Edits to a nanobody against a Methanosarcina PIN domain-containing protein

The target is a PIN domain-containing protein from Methanosarcina.

Target sequence: MIIFDASSIIYLLREAYFPRAFEISKKQGYDLAITEHVYKELETNPETFNLLNSCKDFIVIHNVDKKCISRISKRYPWLHEGEISVLCACIDKEQSGENYKCIINEIAGQLSSGFGIKANGTIDLLLGGKE

Starting nanobody, numbered sequentially along the chain: QVKLQESGGGLVQPGESLTLSCAVSVRNSRILVMGWYRQAPGKQREMVASILNEVRIYYLDSVKGRFTVSRDNTKNTVKLQMNSLKPEDTAIYYCNALILYRGEVNDYWGQGTQVTVSS

Predicted structure:
Amino acid sequence: MIIFDASSIIYLLREAYFPRAFEISKKQGYDLAITEHVYKELETNPETFNLLNSCKDFIVIHNVDKKCISRISKRYPWLHEGEISVLCACIDKEQSGENYKCIINEIAGQLSSGFGIKANGTIDLLLGGKE
Amino acid sequence: QVKLQESGGGLVQPGESLTLSCAVSVRNSRILVMGWYRQAPGKQREMVASILNEVRIYYLDSVKGRFTVSRDNTKNTVKLQMNSLKPEDTAIYYCNALILYRGEVNDYWGQGTQVTVSS
Repeated sequence: MIIFDASSIIYLLREAYFPRAFEISKKQGYDLAITEHVYKELETNPETFNLLNSCKDFIVIHNVDKKCISRISKRYPWLHEGEISVLCACIDKEQSGENYKCIINEIAGQLSSGFGIKANGTIDLLLGGKE
Repeated sequence: QVKLQESGGGLVQPGESLTLSCAVSVRNSRILVMGWYRQAPGKQREMVASILNEVRIYYLDSVKGRFTVSRDNTKNTVKLQMNSLKPEDTAIYYCNALILYRGEVNDYWGQGTQVTVSS
């Protein structure tokens, strides 16, 4: 599962990379996901919510343990709730032994590299491990 | 199994610079957050800088603009560039990391390195 924060999923949705990223991710055995907290964040802006709704059948919404949110939020009060929720979702996946990746506030170049997007605009997915 | 090793502390004059470095020795784990804390005599430990990635960084207000934290995930290293040092920056500086290891998430700490800025 590849789990995105709000800024990272918005970038994919706005740049029209999402259909290609979805196809490549599925071929590599990954679902694309956001947390319920990221979903609520996107819901507050009509433009971003409309983009999300156009693709929501291809995005899993991952529920996150409130105890994890509370623990990390108390320890790192400078992190946003959406970011903490993605960290907690990735902790859940590590504990379950599922394959996963965390994508938090990735800049355009880092997202392009993670999905194998070439400078000529061709998408060539290399979902490289980030360990 | 998890070890954090700080280096780069020392004695300097006001206005001088130091670079702290911390190497994290860990295998089969994920380092989620890295950072630097400091503790002056008689004071509580405080977060000086914390880094999730190149674009998500926290600085203590009193060091913002003077200190720069950076992280190298290929070397599992965090650095603190400290410029325009003041006597108020005198403290033991601790490296910290939040690490997901063997299905558990814990904070790990270095031994600390002394930074002394003479008045």

All structures and binding changes described here are computed predictions, and none is confirmed by measurement.

Round 1 applies p.Asn53Ser/p.Glu54Tyr/p.Asn96Asp to the starting binder, which is the initial reference. Predicted binding strength seems about level with the reference. In CDR2, Ser53 gives up a hydrogen bond to the backbone of target Ile104, while Tyr54 packs against target Ile107 and Thr122. In CDR3, Asp96 turns a hydrogen bond with target Arg75 into a salt bridge. Gains and losses may cancel, and the edits are not kept.

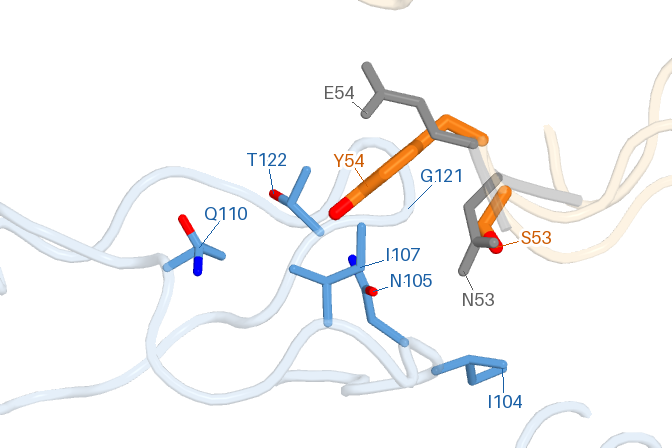
The p.Glu54Tyr and p.Asn53Ser sites near target Ile104, Ile107 and Thr122, with old side chains in gray, new ones in orange and target residues in blue. These views use one predicted model apiece and draw its polar contacts as dashes; the description keeps to bonds found in a majority of the models.

In round 2, the p.Val55Ser variant, set against the reference, is predicted to be a roughly equivalent binder. Valine at this CDR2 position rests on target Asn105, whereas serine finds no stable partner. That contact appears dispensable, and the reference is unchanged.

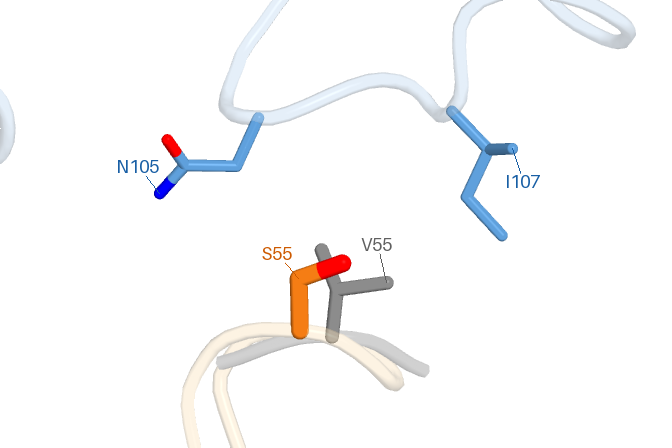
The p.Val55Ser site with target Asn105 and Ile107.

In round 3, the p.Leu32Val form is predicted to grip the target far less tightly. Leu32 of CDR1 lies against target Ile91, but the variant cannot be placed reliably on the target. Valine is shorter and branches nearer the backbone, so it may fill this hydrophobic site poorly. Leucine stays.

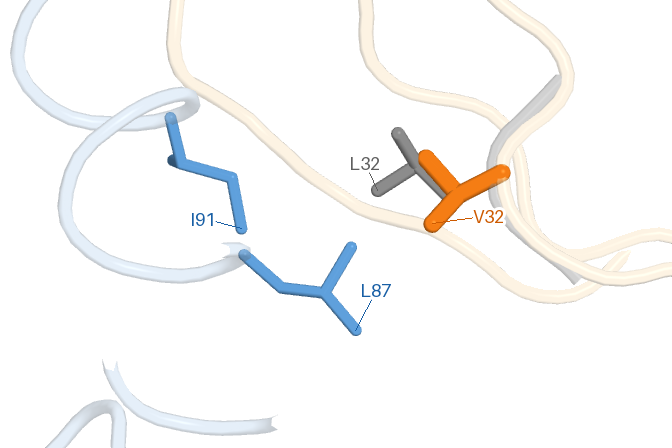
The p.Leu32Val variant laid onto the reference pose, with target Leu87 and Ile91.

In the round 4 binder, p.Arg30Phe/p.Arg56Tyr/p.Leu100Phe sharply reduces predicted binding. Phe30 packs on target Cys90 and Glu94 but cannot reproduce the arginine's salt bridge to Glu94. Tyr56 hydrogen-bonds to target Asp5 and Glu83, replacing the salt bridge to Glu83. Phe100 keeps the leucine's contacts and adds target Gln95. The binder also shifts, losing hydrogen bonds to target Trp78 and Gln95. Trading two charge pairs for aromatic bulk may be costly, but no single edit can be blamed, and all are discarded.

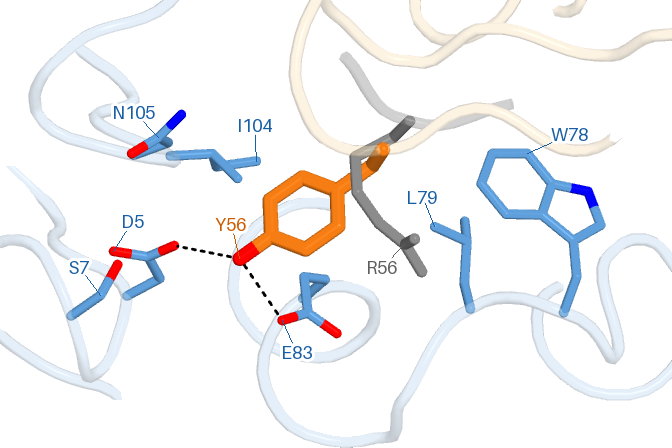
The p.Arg56Tyr site with target Asp5, Trp78, Glu83 and Ile104.

Once p.Leu98Asp is introduced in round 5, the binder is expected to bind more loosely. Leu98 of CDR3 packs on the ring of target Tyr76. Aspartate instead hydrogen-bonds to that tyrosine and forms a salt bridge with target Arg75, in a different binding orientation. These polar contacts seem not to repay the lost hydrophobic packing, and the edit is dropped.

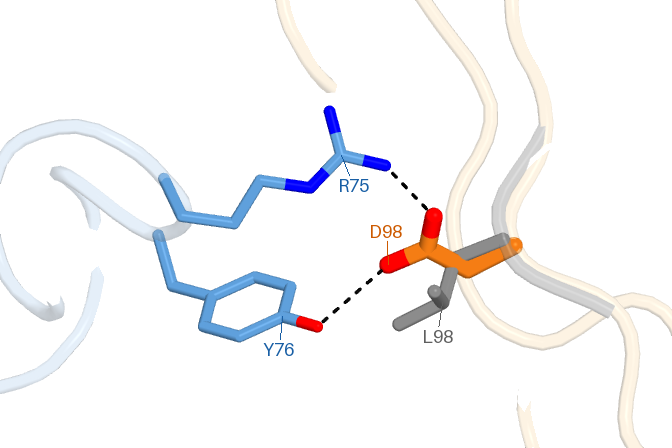
The p.Leu98Asp site with target Arg75 and Tyr76, the old binder laid onto the new pose.

According to the structural model, p.Leu32Met/p.Leu100Tyr/p.Val105Phe greatly decreases binding in round 6. All three original binder residues pack around target Ile91, and the variant has no dependable bound structure. Three longer or bulkier side chains may crowd this shared patch, although their separate effects are unknown. The reference stands.

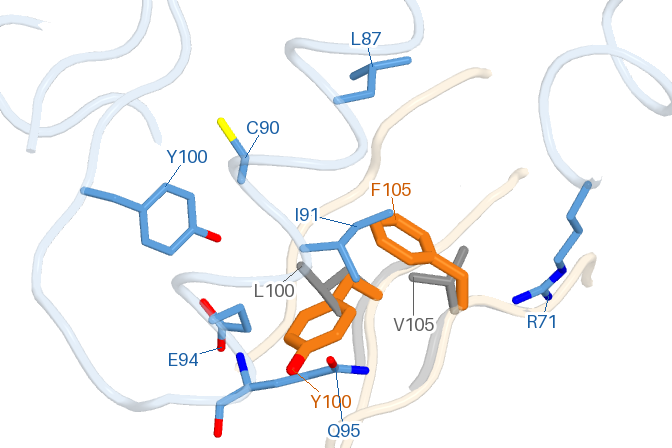
The p.Leu100Tyr and p.Val105Phe sites laid onto the reference pose, with target Ile91, Glu94 and Gln95.

In round 7, predicted binding strength for the p.Leu98Ala variant seems far lower than for the reference. No reliable complex emerges, and alanine is probably too short to cover target Tyr76. Together with the aspartate result, this suggests that binder position 98 needs a sizeable nonpolar side chain. The edit is not retained.

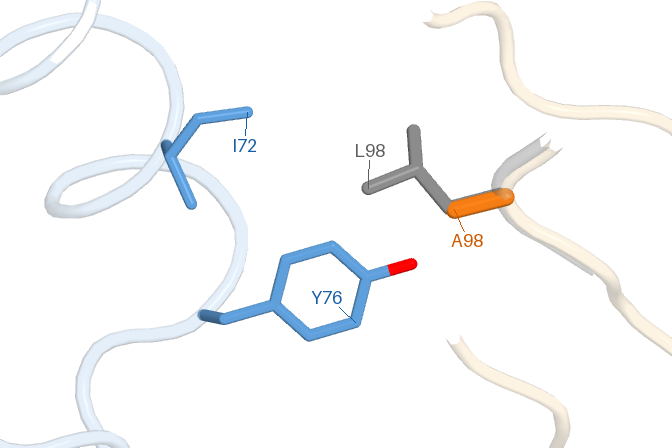
The p.Leu98Ala variant laid onto the reference pose, with target Ile72 and Tyr76.

In round 8, the p.Val33Ile variant, set against the reference, is predicted to be a stronger binder. Both side chains at this CDR1 position pack on target Tyr76, and binder Val55 gains a contact with target Ile107. The extra carbon may improve the fit in this setting, though the contacts barely explain the gain. This variant becomes the reference.

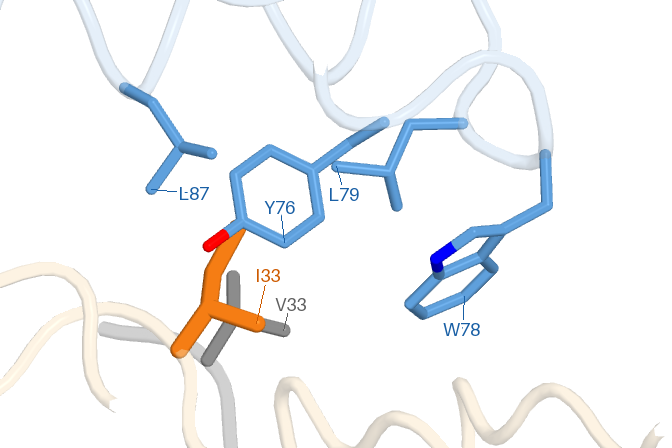
The p.Val33Ile site with target Tyr76, Trp78, Leu79 and Leu87.

In round 9, the p.Val55Ala form is expected to grip the target about as tightly as the reference. Alanine touches target Asn105 where valine reaches target Ile107. As with serine, shrinking this side chain seems to matter little, and Val55 remains.

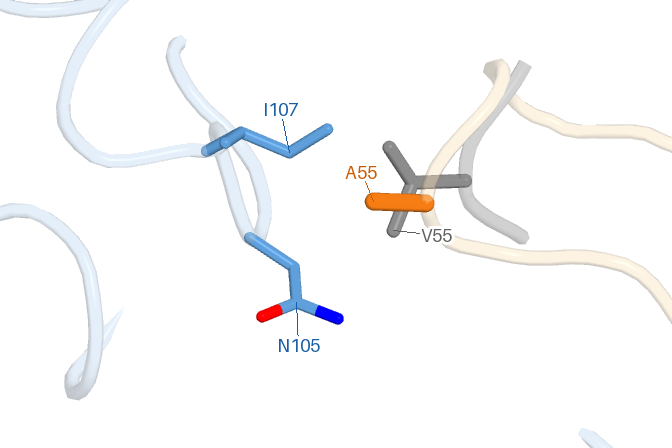
The p.Val55Ala site with target Asn105 and Ile107.

In the round 10 binder, p.Leu98Phe boosts predicted binding. Phenylalanine keeps the contact with target Tyr76 and extends to target Ile72, while framework Met47 of the binder also meets Tyr76. Binder Leu32, Leu52 and Val55 lose contacts with target Ile91, Leu87 and Ile107, respectively. Broader nonpolar coverage by the ring plausibly outweighs these losses, which fits the weaker predictions for alanine and aspartate. The new reference carries Ile33 and Phe98.

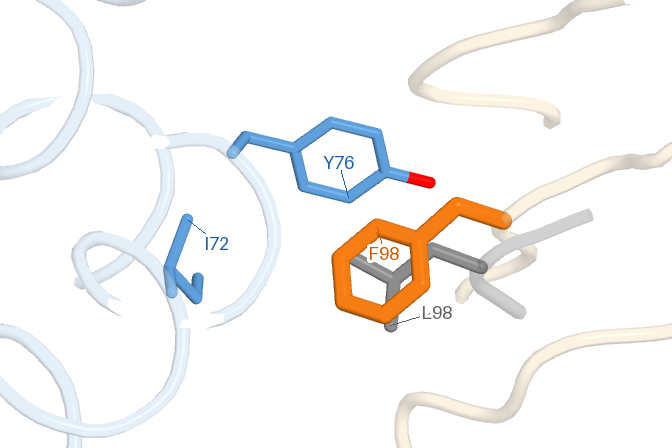
The p.Leu98Phe site with target Ile72 and Tyr76.

With p.Glu54Asn in place in round 11, the binder is predicted to bind much as before. Glutamate only grazes target Gln110, and asparagine makes no lasting contact. Neither polar side chain appears to contribute much, and the edit is left out.

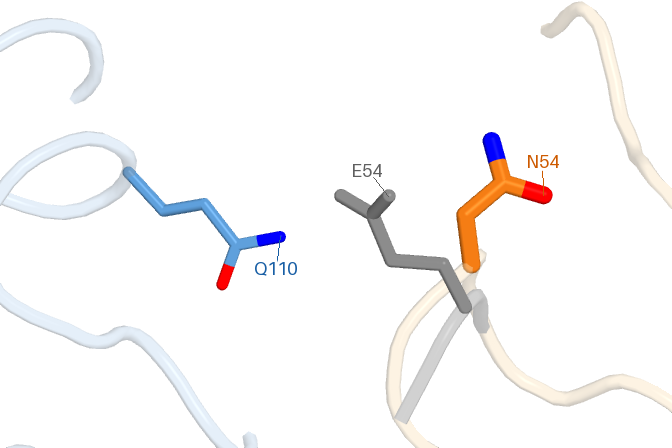
The p.Glu54Asn site with target Gln110.

According to the structural model, p.Arg30Lys/p.Leu52Val/p.Asn53Gly decreases binding in round 12. Lys30 packs on target Tyr100, whereas Arg30 has no stable partner in the current reference. Val52 settles against target Trp78 and Leu79, which leucine only brushes. Gly53, however, loses the hydrogen bond to the backbone of target Ile104 and makes CDR2 more flexible. This could contribute, but round 1 loses the same bond without a net penalty, so the cause remains open. None of the edits is kept.

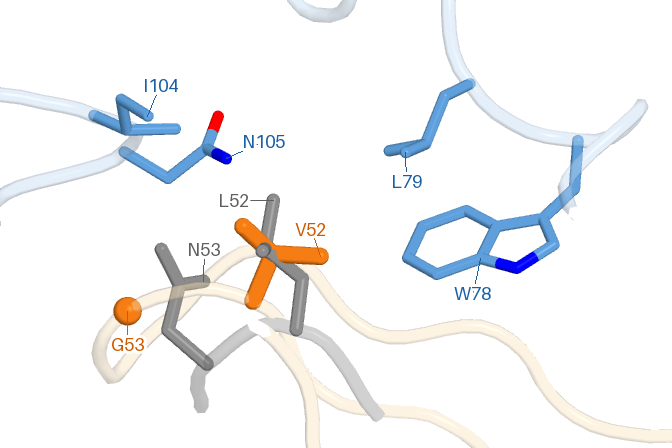
The p.Leu52Val and p.Asn53Gly sites with target Trp78, Leu79, Ile104 and Asn105.

In round 13, predicted binding strength for the p.Arg102Gly variant seems level with the reference. This CDR3 arginine has no persistent contact, and glycine only skims target Glu94. The side chain appears unimportant for binding despite the nearby negative charge, and the reference is unchanged.

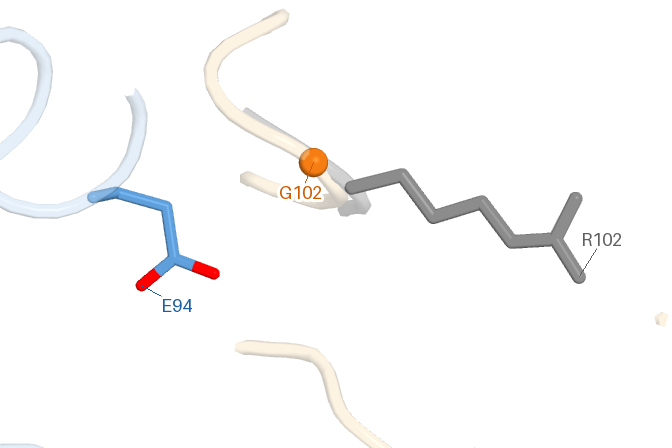
The p.Arg102Gly site with target Glu94.

In round 14, the p.Glu54His/p.Ile57Leu/p.Asp107Trp variant, set against the reference, is predicted to be a far weaker binder. It yields no trustworthy bound arrangement. Binder Glu54 and Ile57 make only glancing contacts, with target Gln110 and Trp78, whereas Asp107 of CDR3 forms a salt bridge with target Arg75. Replacing that charge with a large ring is the likeliest cause, though it is not tested alone. The edits are discarded.

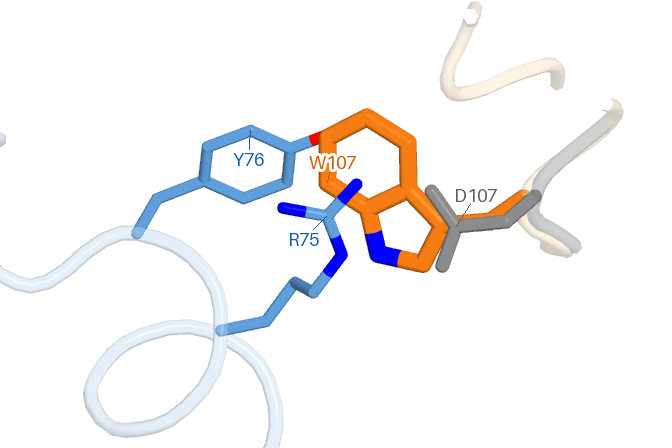
The p.Asp107Trp site laid onto the reference pose, with target Arg75 and Tyr76.

In round 15, the p.Arg30Ser/p.Ile33Val/p.Glu54Pro form is predicted to grip the target more tightly. Ser30 packs against and hydrogen-bonds to target Tyr100, where arginine was unengaged. The restored Val33 touches target Trp78 as well as Tyr76, and Pro54 packs on target Ile107, perhaps also stiffening CDR2. Binder Leu32 gains target Cys102 and a backbone hydrogen bond to target Asn105, while binder Met47 loses both aromatic partners. Credit cannot be divided among the edits, but isoleucine at position 33 is evidently not required in this combination. The variant becomes the reference.

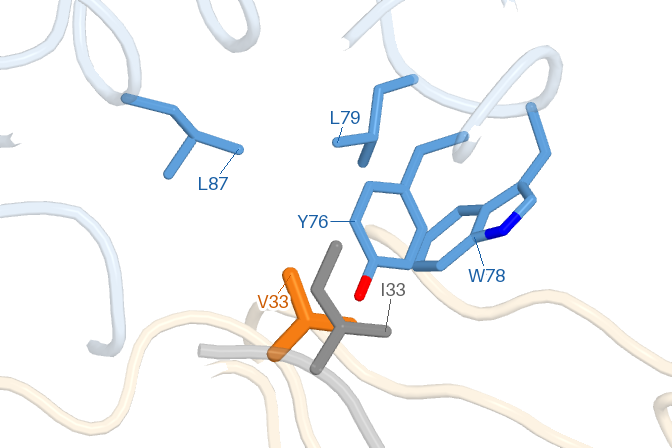
The p.Ile33Val site with target Tyr76, Trp78, Leu79 and Leu87.

In the round 16 binder, p.Arg56Thr/p.Leu100Met/p.Val105Ile greatly reduces predicted binding. In the reference, Arg56 lies along target Trp78, Leu79 and His80 and pairs with Glu83, while binder Leu100 and Val105 flank target Ile91. None of the replacements holds a stable contact, and the binder moves, separating its Ser30 from target Tyr100. As in round 4, positions 56 and 100 change together, so their roles cannot be separated. The edits are not kept.

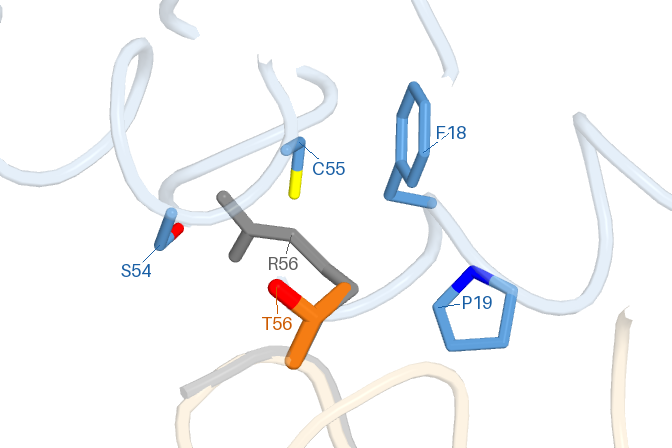
The p.Arg56Thr site with target Phe18, Pro19, Ser54 and Cys55, the old binder laid onto the new pose.

The best design overall is the round 15 variant, which differs from the start by p.Arg30Ser/p.Glu54Pro/p.Leu98Phe. It is predicted to bind far more strongly than the starting nanobody, with a confidently modelled interface.

Final sequence: QVKLQESGGGLVQPGESLTLSCAVSVRNSSILVMGWYRQAPGKQREMVASILNPVRIYYLDSVKGRFTVSRDNTKNTVKLQMNSLKPEDTAIYYCNAFILYRGEVNDYWGQGTQVTVSS

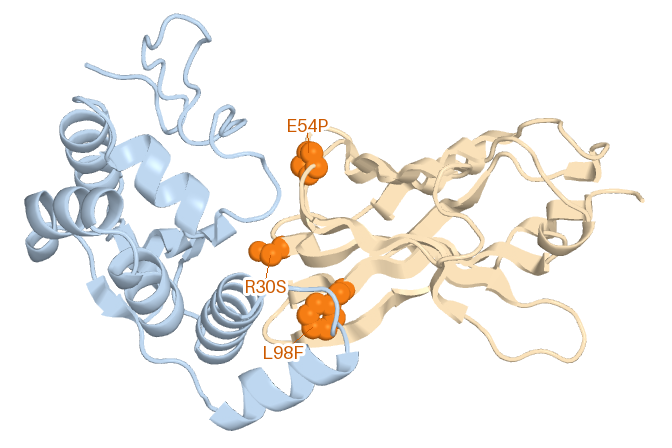
The final complex, with the target in pale blue, the binder in pale orange and side chains that differ from the start as orange spheres.

The predictions favor a binder that covers the target's nonpolar surfaces and complements the charges beside them. The clearest preference is for a large hydrophobic side chain at binder position 98, with phenylalanine spanning target Ile72, Tyr76 and Ile91. Leucine is preferred to valine at binder position 32. Evidence from combined edits also supports keeping binder Leu100 and Val105 around target Ile91, Asp107 opposite target Arg75, and Arg56 beside target Trp78 and Glu83.

Ser30 against target Tyr100 and Pro54 against target Ile107 are favored as part of a combination, and position 33 accepts valine or isoleucine depending on its surroundings. Binder positions 55 and 102 tolerate smaller residues. The predictions argue against a small or acidic residue at position 98, against enlarging several side chains around target Ile91 at once, and against combinations that remove the salt bridges to target Arg75 or Glu83.